# Tuning a nanobody against a DinB superfamily protein

The surface this nanobody covers is mostly helical, with alanines, a glycine and larger aliphatic side chains lying among polar and charged ones. It belongs to the target, a DinB superfamily protein from unclassified Phycisphaerae. All structures and binding outcomes here are predictions, with no measurements behind them.

Target sequence: MHIAKSGITGSFASLQAVLGQLADVLAALNDEQYVRQPVGVIDGSFGGHVRHCLDHCESLCRGAASGLIDYDQRERGTPVETSRTAALAAIASIERSLAALDDAALTLPLRVTTLLAGDRAAITSDSSLGRELAFVLSHTVHHYALLAAICRTLGVPTPARFGFAPSTISYLDSPACAR

Starting nanobody: QVQLQESGGGLVQAGGSLTLSCAVSGLTFSSYNFGWFRQAPGKEREFVAAIWKFDDSTYYTDSVKGRFTISRDNAKNTVFLQMNSLKPEDTAVYYCAATVLASIVYLKSPEHMDYWGQGTQVTVSS

Computed backbone of the complex, before any changes:
Amino acid sequence: MHIAKSGITGSFASLQAVLGQLADVLAALNDEQYVRQPVGVIDGSFGGHVRHCLDHCESLCRGAASGLIDYDQRERGTPVETSRTAALAAIASIERSLAALDDAALTLPLRVTTLLAGDRAAITSDSSLGRELAFVLSHTVHHYALLAAICRTLGVPTPARFGFAPSTISYLDSPACAR
Amino acid sequence: QVQLQESGGGLVQAGGSLTLSCAVSGLTFSSYNFGWFRQAPGKEREFVAAIWKFDDSTYYTDSVKGRFTISRDNAKNTVFLQMNSLKPEDTAVYYCAATVLASIVYLKSPEHMDYWGQGTQVTVSS
């Protein structure tokens, strides 16, 4: 996917764009490919990685409303890991939440709860919605690199620049790089 | 109060051309993807064309590829559908629609549209 030169209207649109890439890839898979364990490539099925990404995105969206994020506190019982239809519905829900946010929200203060390395006690840290957006975007793009590897083993094409960080795309499109 | 107002419909002979317009108000125009759908009598509403908000990439149903062109004018908050080489099978009510969702899967789906226009009739006589 190219970095859009027109139509971008806010920082949350970057996360929307990468979620759109994922939805396009989901449409190109079948359900058996979605849940298949890719032996010898990476740990976890395509669906497992998708569930993990969408859990983080959902936590970001809830944090925008509540001021609190716990990335380890997840909605239980969702079929996102095993159902492409459920994953697509979750993506649509997240995108609608992101579309309701504007750049004024980037400075919203947040508290983030994190479990450290098998620690029984959680630590709560100060943050902002903009900082957590950057984290969730980076986390999502990292998993896309893994998803691209799975797609290669399956023979499924991915969008151009799928799994590229926004900063990498900006550098590649810059005049300095083009020389 | 979001409003999508279509215009430009009418009666045209087969082989002719029409331009549909969709004037959009009450939303941030650059934040939405736009599409055209159509509904013939007794049929379900079907996807015709869409324009993607990030780079203006366009998508078309197979039966209109090469004949129809979707475009938009961000300064006028207006979406267009240029329809050339019209056929009697193109007769339908044409609807403008908008969604914030960023994937072609959603752009082609009536159930994922956030807003709809009232529709404009296009009739192609043989």
């Amino acid at each position: 996917m190219h970095i859009a030169k027109s139509g971008i209207t806010g920082s949350f649109a970057s996360l929307q764009a990468v979620l759109g890439q994922l939805a396009d890839v989901l449409a190109a898979l079948n359900d058996e490919q979605y849940v298949r364990q890719p032996v010898g490539v990476i740990d976890g099925s395509f669906g497992g990685h998708v569930r993990h990404c969408l859990d983080h995105c959902e936590s970001l969206c809830r944090g925008a409303a509540s001021g609190l994020i716990d990335y380890d506190q997840r909605e239980r019982g969702t079929p996102v890991e095993t159902s492409r239809t459920a994953a697509l519905a979750a993506i649509a829900s997240i995108e609608r939440s992101l579309a309701a946010l504007d750049d004024a929200a980037l400075t919203l203060p947040l508290r983030v709860t994190t479990l450290l390395a098998g620690d029984r006690a959680a630590i709560t840290s100060d943050s902002s919605l903009g900082r957590e957006l950057a984290f969730v975007l980076s986390h999502t793009v990292h998993h896309y690199a893994l998803l691209a590897a799975i797609c290669r083993t399956l023979g499924v094409p991915t969008p151009a620049r799928f799994g590229f960080a926004p900063s990498t795309i900006s550098y590649l499109d810059s005049p300095a790089c083009a020389r | 109060q979001v409003q999508l107002q279509e215009s430009g419909g009418g009666l045209v002979q087969a082989g002719g051309s029409l331009t549909l317009s969709c004037a959009v108000s009450g939303l941030t125009f650059s934040s939405y993807n736009f599409g055209w759908f159509r509904q013939a009598p007794g049929k379900e509403r079907e996807f015709v064309a869409a324009i993607w908000k990030f780079d203006d990439s366009t998508y078309y149903t197979d039966s209109v590829k090469g004949r129809f062109t979707i475009s938009r004018d961000n300064a006028k908050n207006t979406v267009f559908l240029q329809m050339n080489s019209l056929k009697p099978e193109d007769t339908a009510v044409y609807y403008c629609a908008a969604t914030v969702l960023a994937s072609i899967v959603y752009l082609k789906s009536p159930e994922h549209m956030d807003y709809w226009g009232q529709g404009t009739q296009v009739t192609v006589s043989s």

Numbering is sequential along each chain, with no antibody scheme applied. At the start, the binder's CDR3 lies across target Gln16 to Asp24 and Leu88 to Ala99, while CDR2 reaches toward the target's N-terminus. Each mutation is made in the parent, meaning the best binder so far.

## 1. Asp114Asn

Binder Asp114, in CDR3, forms a salt bridge with target Arg96. For binding to the target, Asp114Asn is predicted to be detrimental, and the parent stays. The variant cannot be placed reliably. Asparagine keeps the size but removes the charge, which suggests that the ion pair matters.

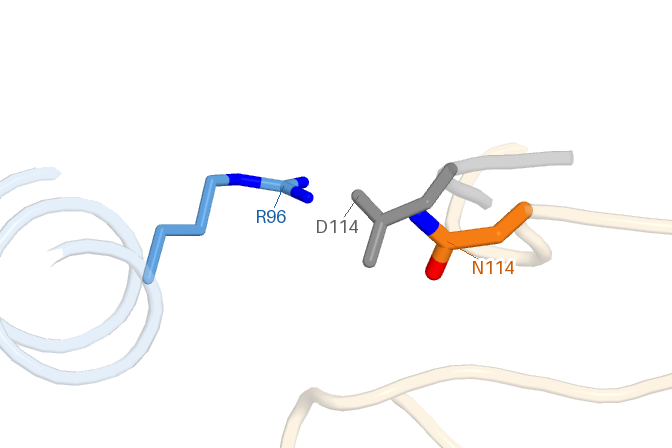
Asp114Asn is shown with the old side chain in gray, the new one in orange and target Arg96 in blue. In every panel, a dashed line is a polar contact in that particular model; the text goes by what most predictions agree on, which may be fewer bonds.

## 2. Asp55Tyr

Binder Asp55, in CDR2, only grazes target Ser6. Basically, Asp55Tyr leaves predicted binding about where it is, and it is not kept. The tyrosine finds no lasting partner. Some other contacts disappear, including the hydrogen bond from binder Lys53 to target Gln16, and the model does not explain why this costs so little.

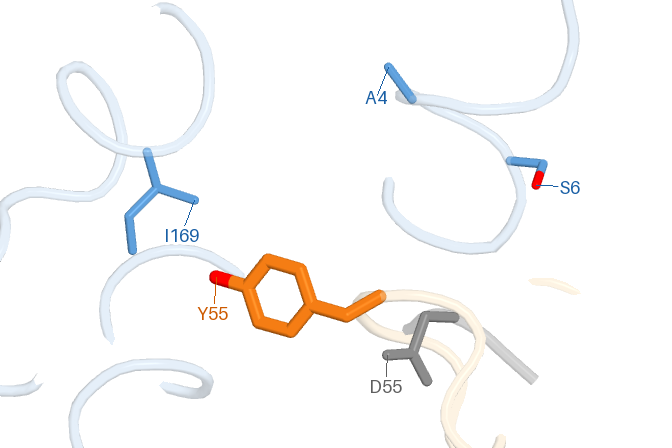
Asp55Tyr is shown with target Ala4, Ser6 and Ile169.

## 3. Ser103Asp

Binder Ser103, in CDR3, rests against target Gly20 and hydrogen-bonds to Asp24. In the Ser103Asp variant, the modelled bond with the target is weaker than in the parent. No dependable arrangement emerges. Aspartate probably crowds a close approach to the helix, and its charge may also repel target Asp24.

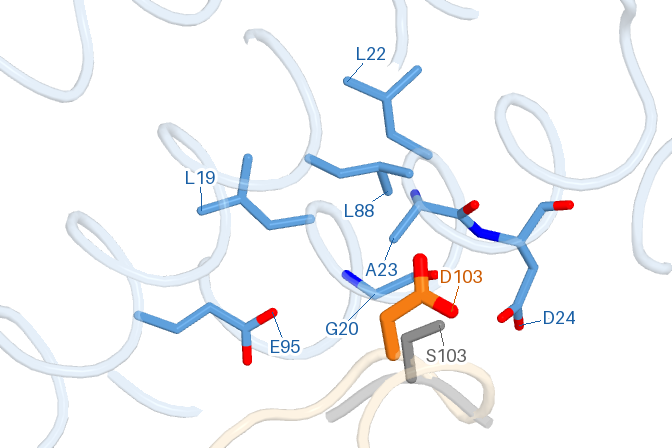
Ser103Asp is laid onto the parent's pose near target Gly20, Asp24 and Glu95.

## 4. Val105Thr

Binder Val105, in CDR3, brushes target Ala23, Asp24 and Ala27. With Val105Thr, predicted binding worsens, and the binder's placement becomes uncertain. Such light contacts hardly explain the loss, though exchanging a methyl for a hydroxyl could disturb the loop's own packing.

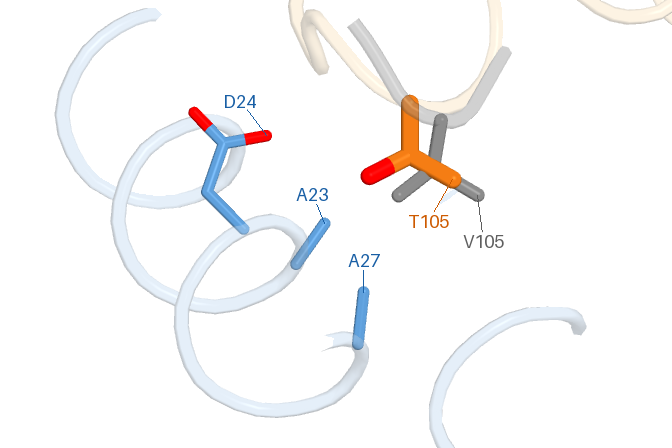
Val105Thr is laid onto the parent's pose beside target Ala23, Asp24 and Ala27.

## 5. Ile104Ser

Binder Ile104, in CDR3, hydrogen-bonds to target Asp24 through its backbone. If Ile104Ser is tested, it is expected to come out ahead, so it becomes the parent. Serine keeps the backbone bond and adds one from its hydroxyl to the same aspartate. Giving the carboxylate a donor apparently outweighs losing the bond from binder Tyr106 to the backbone of target Ala92.

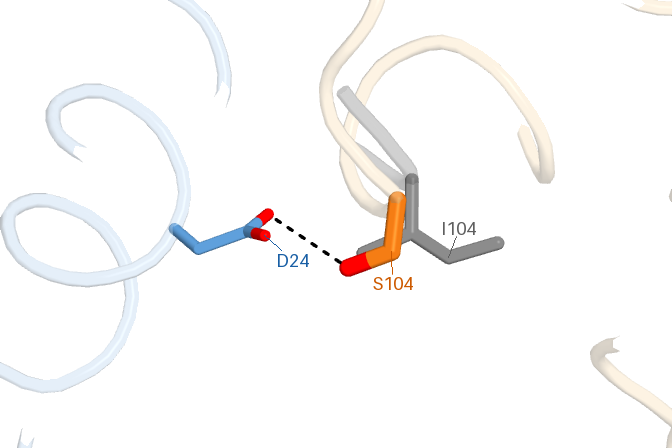
Ile104Ser is shown with target Asp24.

## 6. Leu101Phe

Binder Leu101, in CDR3, nestles among target Ala92, Glu95 and Arg96. For binding, Leu101Phe is computed to be detrimental. No trustworthy complex results. A broad, rigid ring may fit poorly between the alanine and the aliphatic stems of the charged residues.

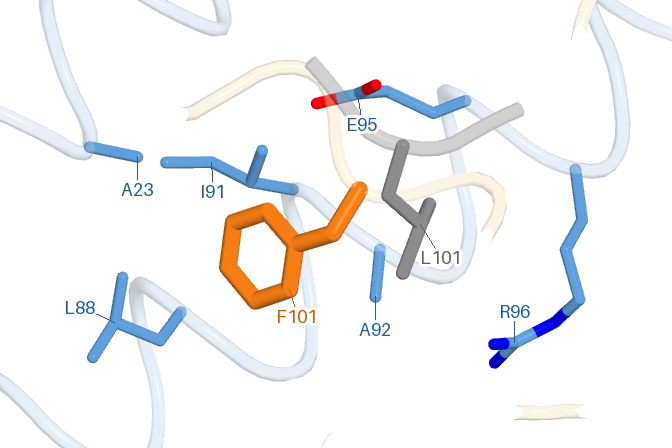
Leu101Phe is shown with target residues including Ala92, Glu95 and Arg96.

## 7. Leu101Ile

The same binder leucine, still against target Ala92, Glu95 and Arg96, now becomes its isomer. Basically, Leu101Ile pushes predicted binding downward. The binder shifts, isoleucine meets target Leu88 and Ala92, and binder Ala102 loses its backbone bond to target Glu95. New contacts, including a salt bridge from binder Lys53 to that glutamate, do not compensate. Branching next to the backbone seems to seat the loop less well.

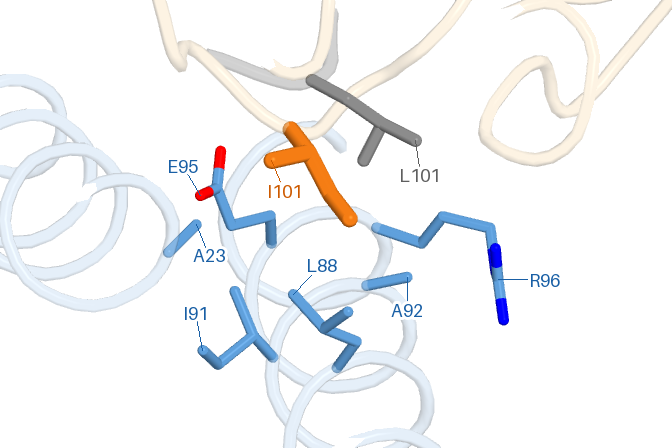
Leu101Ile is shown with target residues including Leu88, Ala92, Glu95 and Arg96.

## 8. Val100Leu

In this parent, binder Val100 of CDR3 leans on target Ala99. In the Val100Leu variant, the predicted bond with the target is far weaker. The model offers no reliable geometry, but the longer side chain plausibly holds the loop away from the helix.

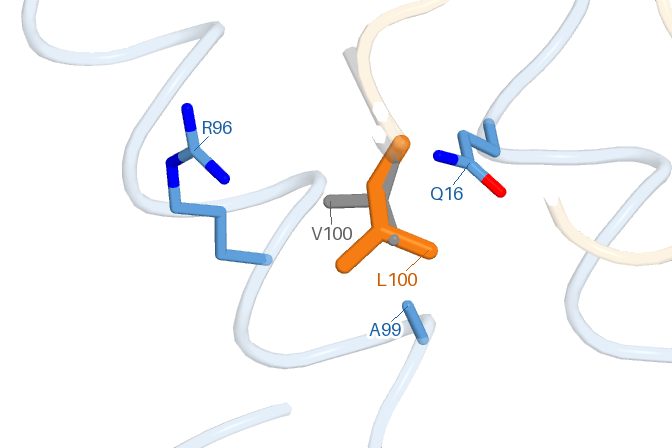
Val100Leu is shown with target Gln16, Arg96 and Ala99.

## 9. Ser103Gln

Binder Ser103 still sits over target Gly20 and bonds to Asp24. The computed consequence of Ser103Gln is that binding worsens sharply, with no convincing placement. Glutamine is neutral and can donate hydrogen bonds, so size is the likely problem it shares with aspartate. The space above the target's glycine seems to admit only a small residue.

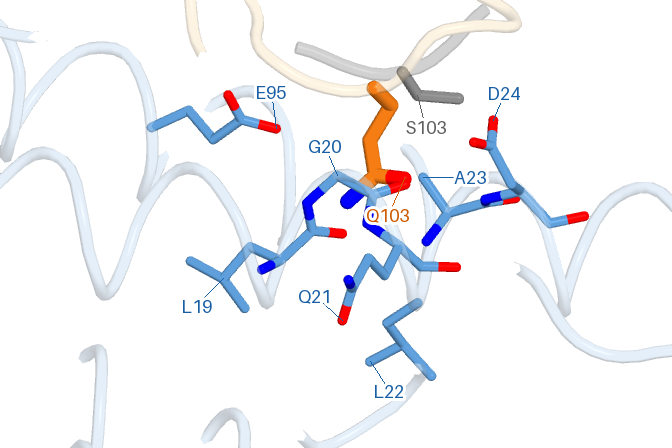
Ser103Gln is laid onto the parent's pose near target Gly20, Ala23 and Asp24.

## 10. Lys53Arg

Binder Lys53, in CDR2, donates a hydrogen bond to target Gln16. If Lys53Arg is tested, it is expected to fall behind the parent. Arginine preserves both the charge and the bond, so the contacts do not explain the decline.

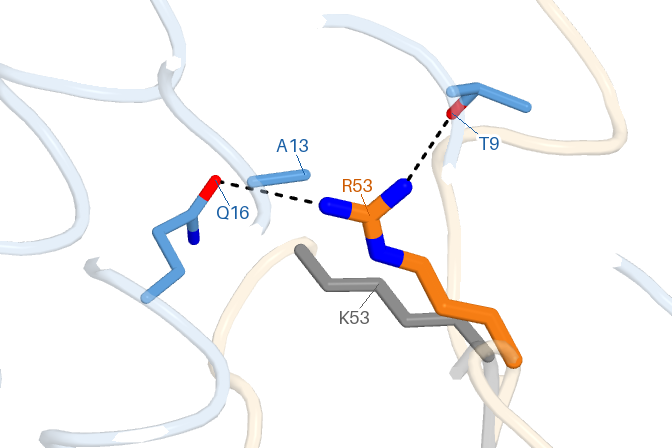
Lys53Arg is shown with target Thr9, Ala13 and Gln16.

## 11. Ala102Thr

Binder Ala102, in CDR3, holds target Glu95 through a backbone hydrogen bond. For binding to the target, Ala102Thr is predicted to be beneficial, and the parent becomes Ala102Thr + Ile104Ser. Threonine retains that bond and fits against target Gln16 and Glu95. Its hydroxyl bonds to both the glutamine's backbone and the glutamate, and this bridge between the helices probably accounts for the gain.

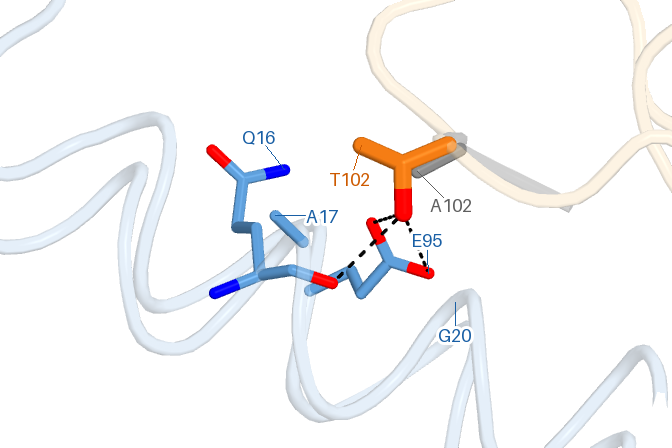
Ala102Thr is shown with target Gln16, Ala17, Gly20 and Glu95.

## 12. Tyr106Trp

Binder Tyr106, in CDR3, covers target Ala23, Ile91 and Ala92 and hydrogen-bonds to the backbone of Leu88. Basically, Tyr106Trp pushes modelled binding upward, and it is carried forward. Tryptophan gives up the hydrogen bond but lies against target Leu88 as well as the rest of the patch. On this nonpolar surface, a wider ring appears to be worth more than a hydroxyl.

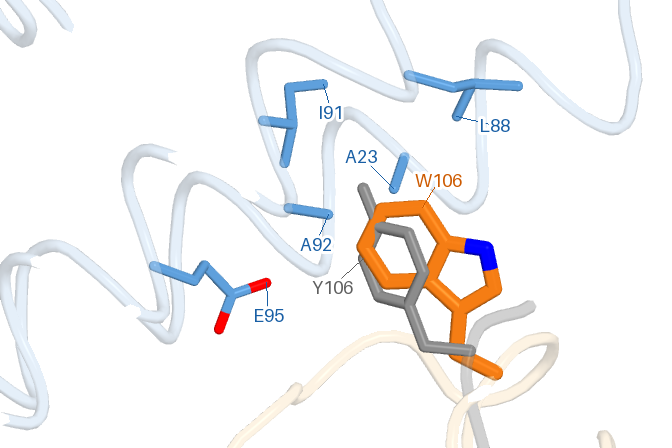
Tyr106Trp is shown with target Ala23, Leu88, Ile91, Ala92 and Glu95.

## 13. Leu101Val

Binder Leu101 continues to span target Ala92, Glu95 and Arg96. In the Leu101Val variant, the computed bond with the target is far weaker than in the parent. Valine reaches only the alanine. Together with phenylalanine and isoleucine, it suggests that this site needs leucine's particular reach and shape.

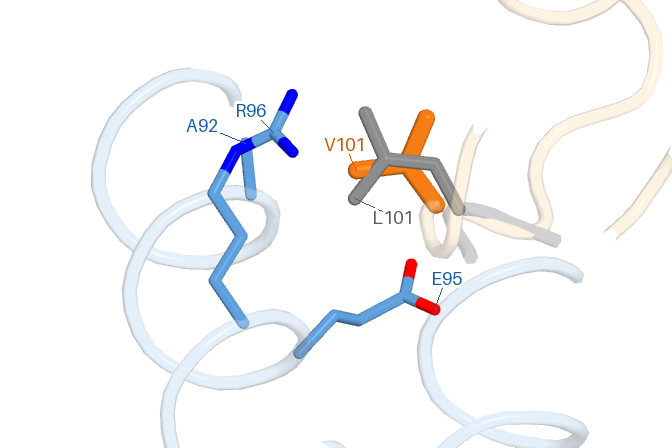
Leu101Val is shown with target Ala92, Glu95 and Arg96.

## 14. Phe54Met

Binder Phe54, in CDR2, touches target Ala13, Ala17 and Pro166. With Phe54Met, predicted binding worsens. Methionine keeps target Ala17 and picks up Ile8, but loses Ala13 and Pro166. A flexible chain may cover these small side chains less effectively than a flat ring.

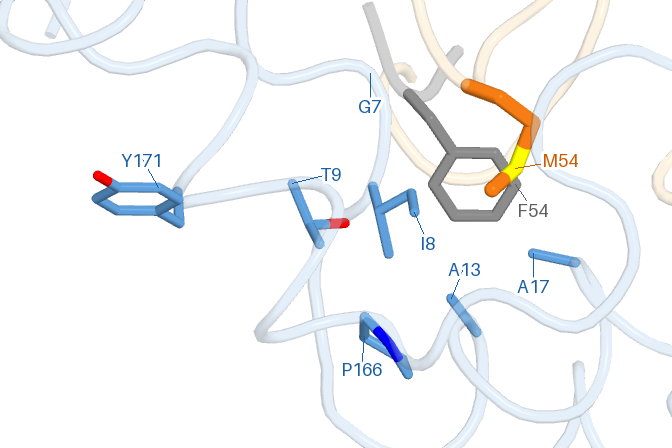
Phe54Met is shown with target residues including Ile8, Ala13, Ala17 and Pro166.

## 15. Val100Trp

Binder Val100 now contacts target Arg96 and Ala99, while its backbone bonds to Gln16. If Val100Trp is tested, it is expected to finish far behind the parent. The complex is too uncertain to read. As with leucine at this position, the likely cause is more bulk than the site can hold.

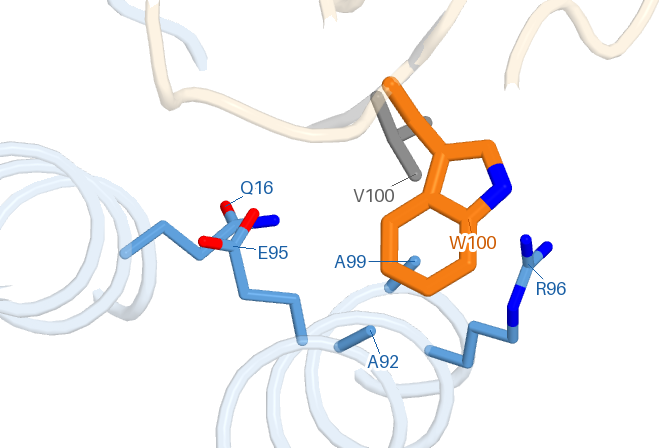
Val100Trp is shown with target residues including Gln16, Arg96 and Ala99.

## 16. Asp56Tyr

Binder Asp56, in CDR2, has no consistent partner on the target. For binding, Asp56Tyr is predicted to be roughly neutral, and the parent stays. The ring reaches target Ala4 and Lys5, but added contact near the N-terminus apparently brings little net benefit.

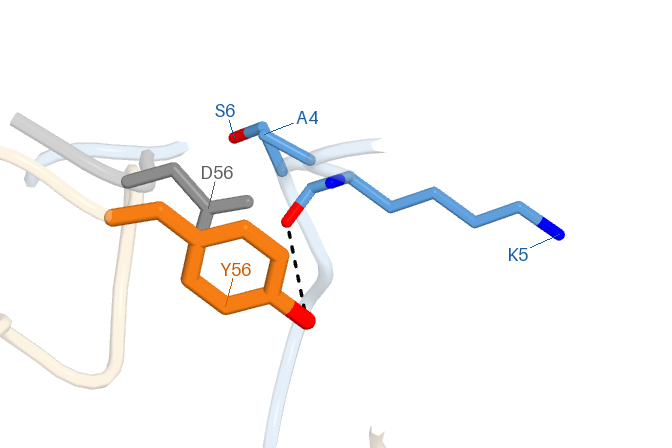
Asp56Tyr is shown with target Ala4, Lys5 and Ser6.

## 17. Ser31Lys

Binder Ser31, in CDR1, makes no persistent contact with the target. Basically, Ser31Lys pushes predicted binding upward, and it is kept. Lysine hydrogen-bonds to the backbone of target Ala99 and forms a salt bridge with target Asp102. A long, positive side chain suits this helix end and its acidic neighbour, probably outweighing a lost bond between binder Thr102 and the backbone of target Gly20.

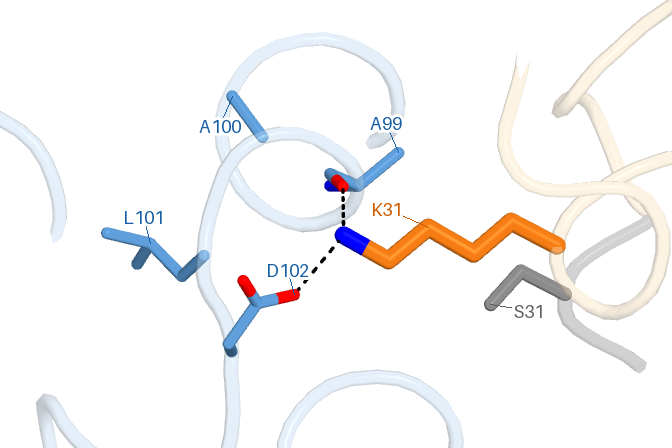
Ser31Lys is shown with target Ala99, Ala100, Leu101 and Asp102.

## The resulting design

The best design is Ser31Lys + Ala102Thr + Ile104Ser + Tyr106Trp. It is predicted to bind far better than the starting nanobody, and its interface is modelled with confidence.

Final sequence: QVQLQESGGGLVQAGGSLTLSCAVSGLTFSKYNFGWFRQAPGKEREFVAAIWKFDDSTYYTDSVKGRFTISRDNAKNTVFLQMNSLKPEDTAVYYCAATVLTSSVWLKSPEHMDYWGQGTQVTVSS

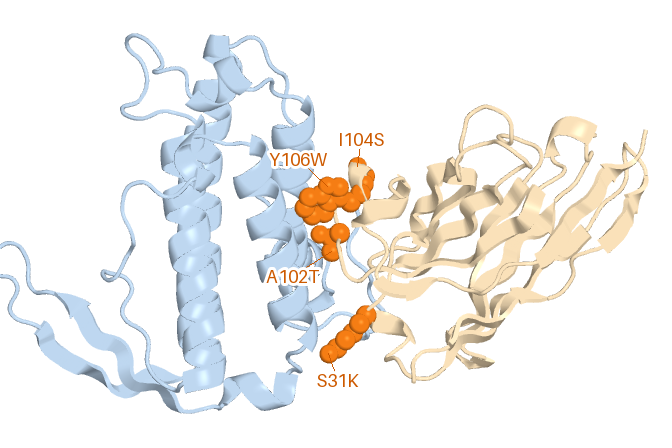
The final complex is shown with the target in pale blue, the binder in pale orange and the side chains that differ from the start as orange spheres.

## What this target wants from a binder

The predictions favor an interface carried by a closely fitted CDR3. Its nonpolar contacts come from a compact valine at binder position 100, leucine at 101 and a broad tryptophan at 106, the last covering target Ala23, Leu88, Ile91 and Ala92. Between them, small hydroxyl residues do best: binder Thr102 links target Gln16 and Glu95, while binder Ser103 and Ser104 engage target Asp24.

Around this core, the models favor complementary charges, with binder Asp114 facing target Arg96 and binder Lys31 facing target Asp102. They also prefer the binder's aromatic Phe54 and, for less clear reasons, its Lys53 and Val105.

They argue against enlarging binder positions 100 or 103, reshaping the leucine at 101 or neutralizing 114, and they show no clear benefit from tyrosine at 55 or 56.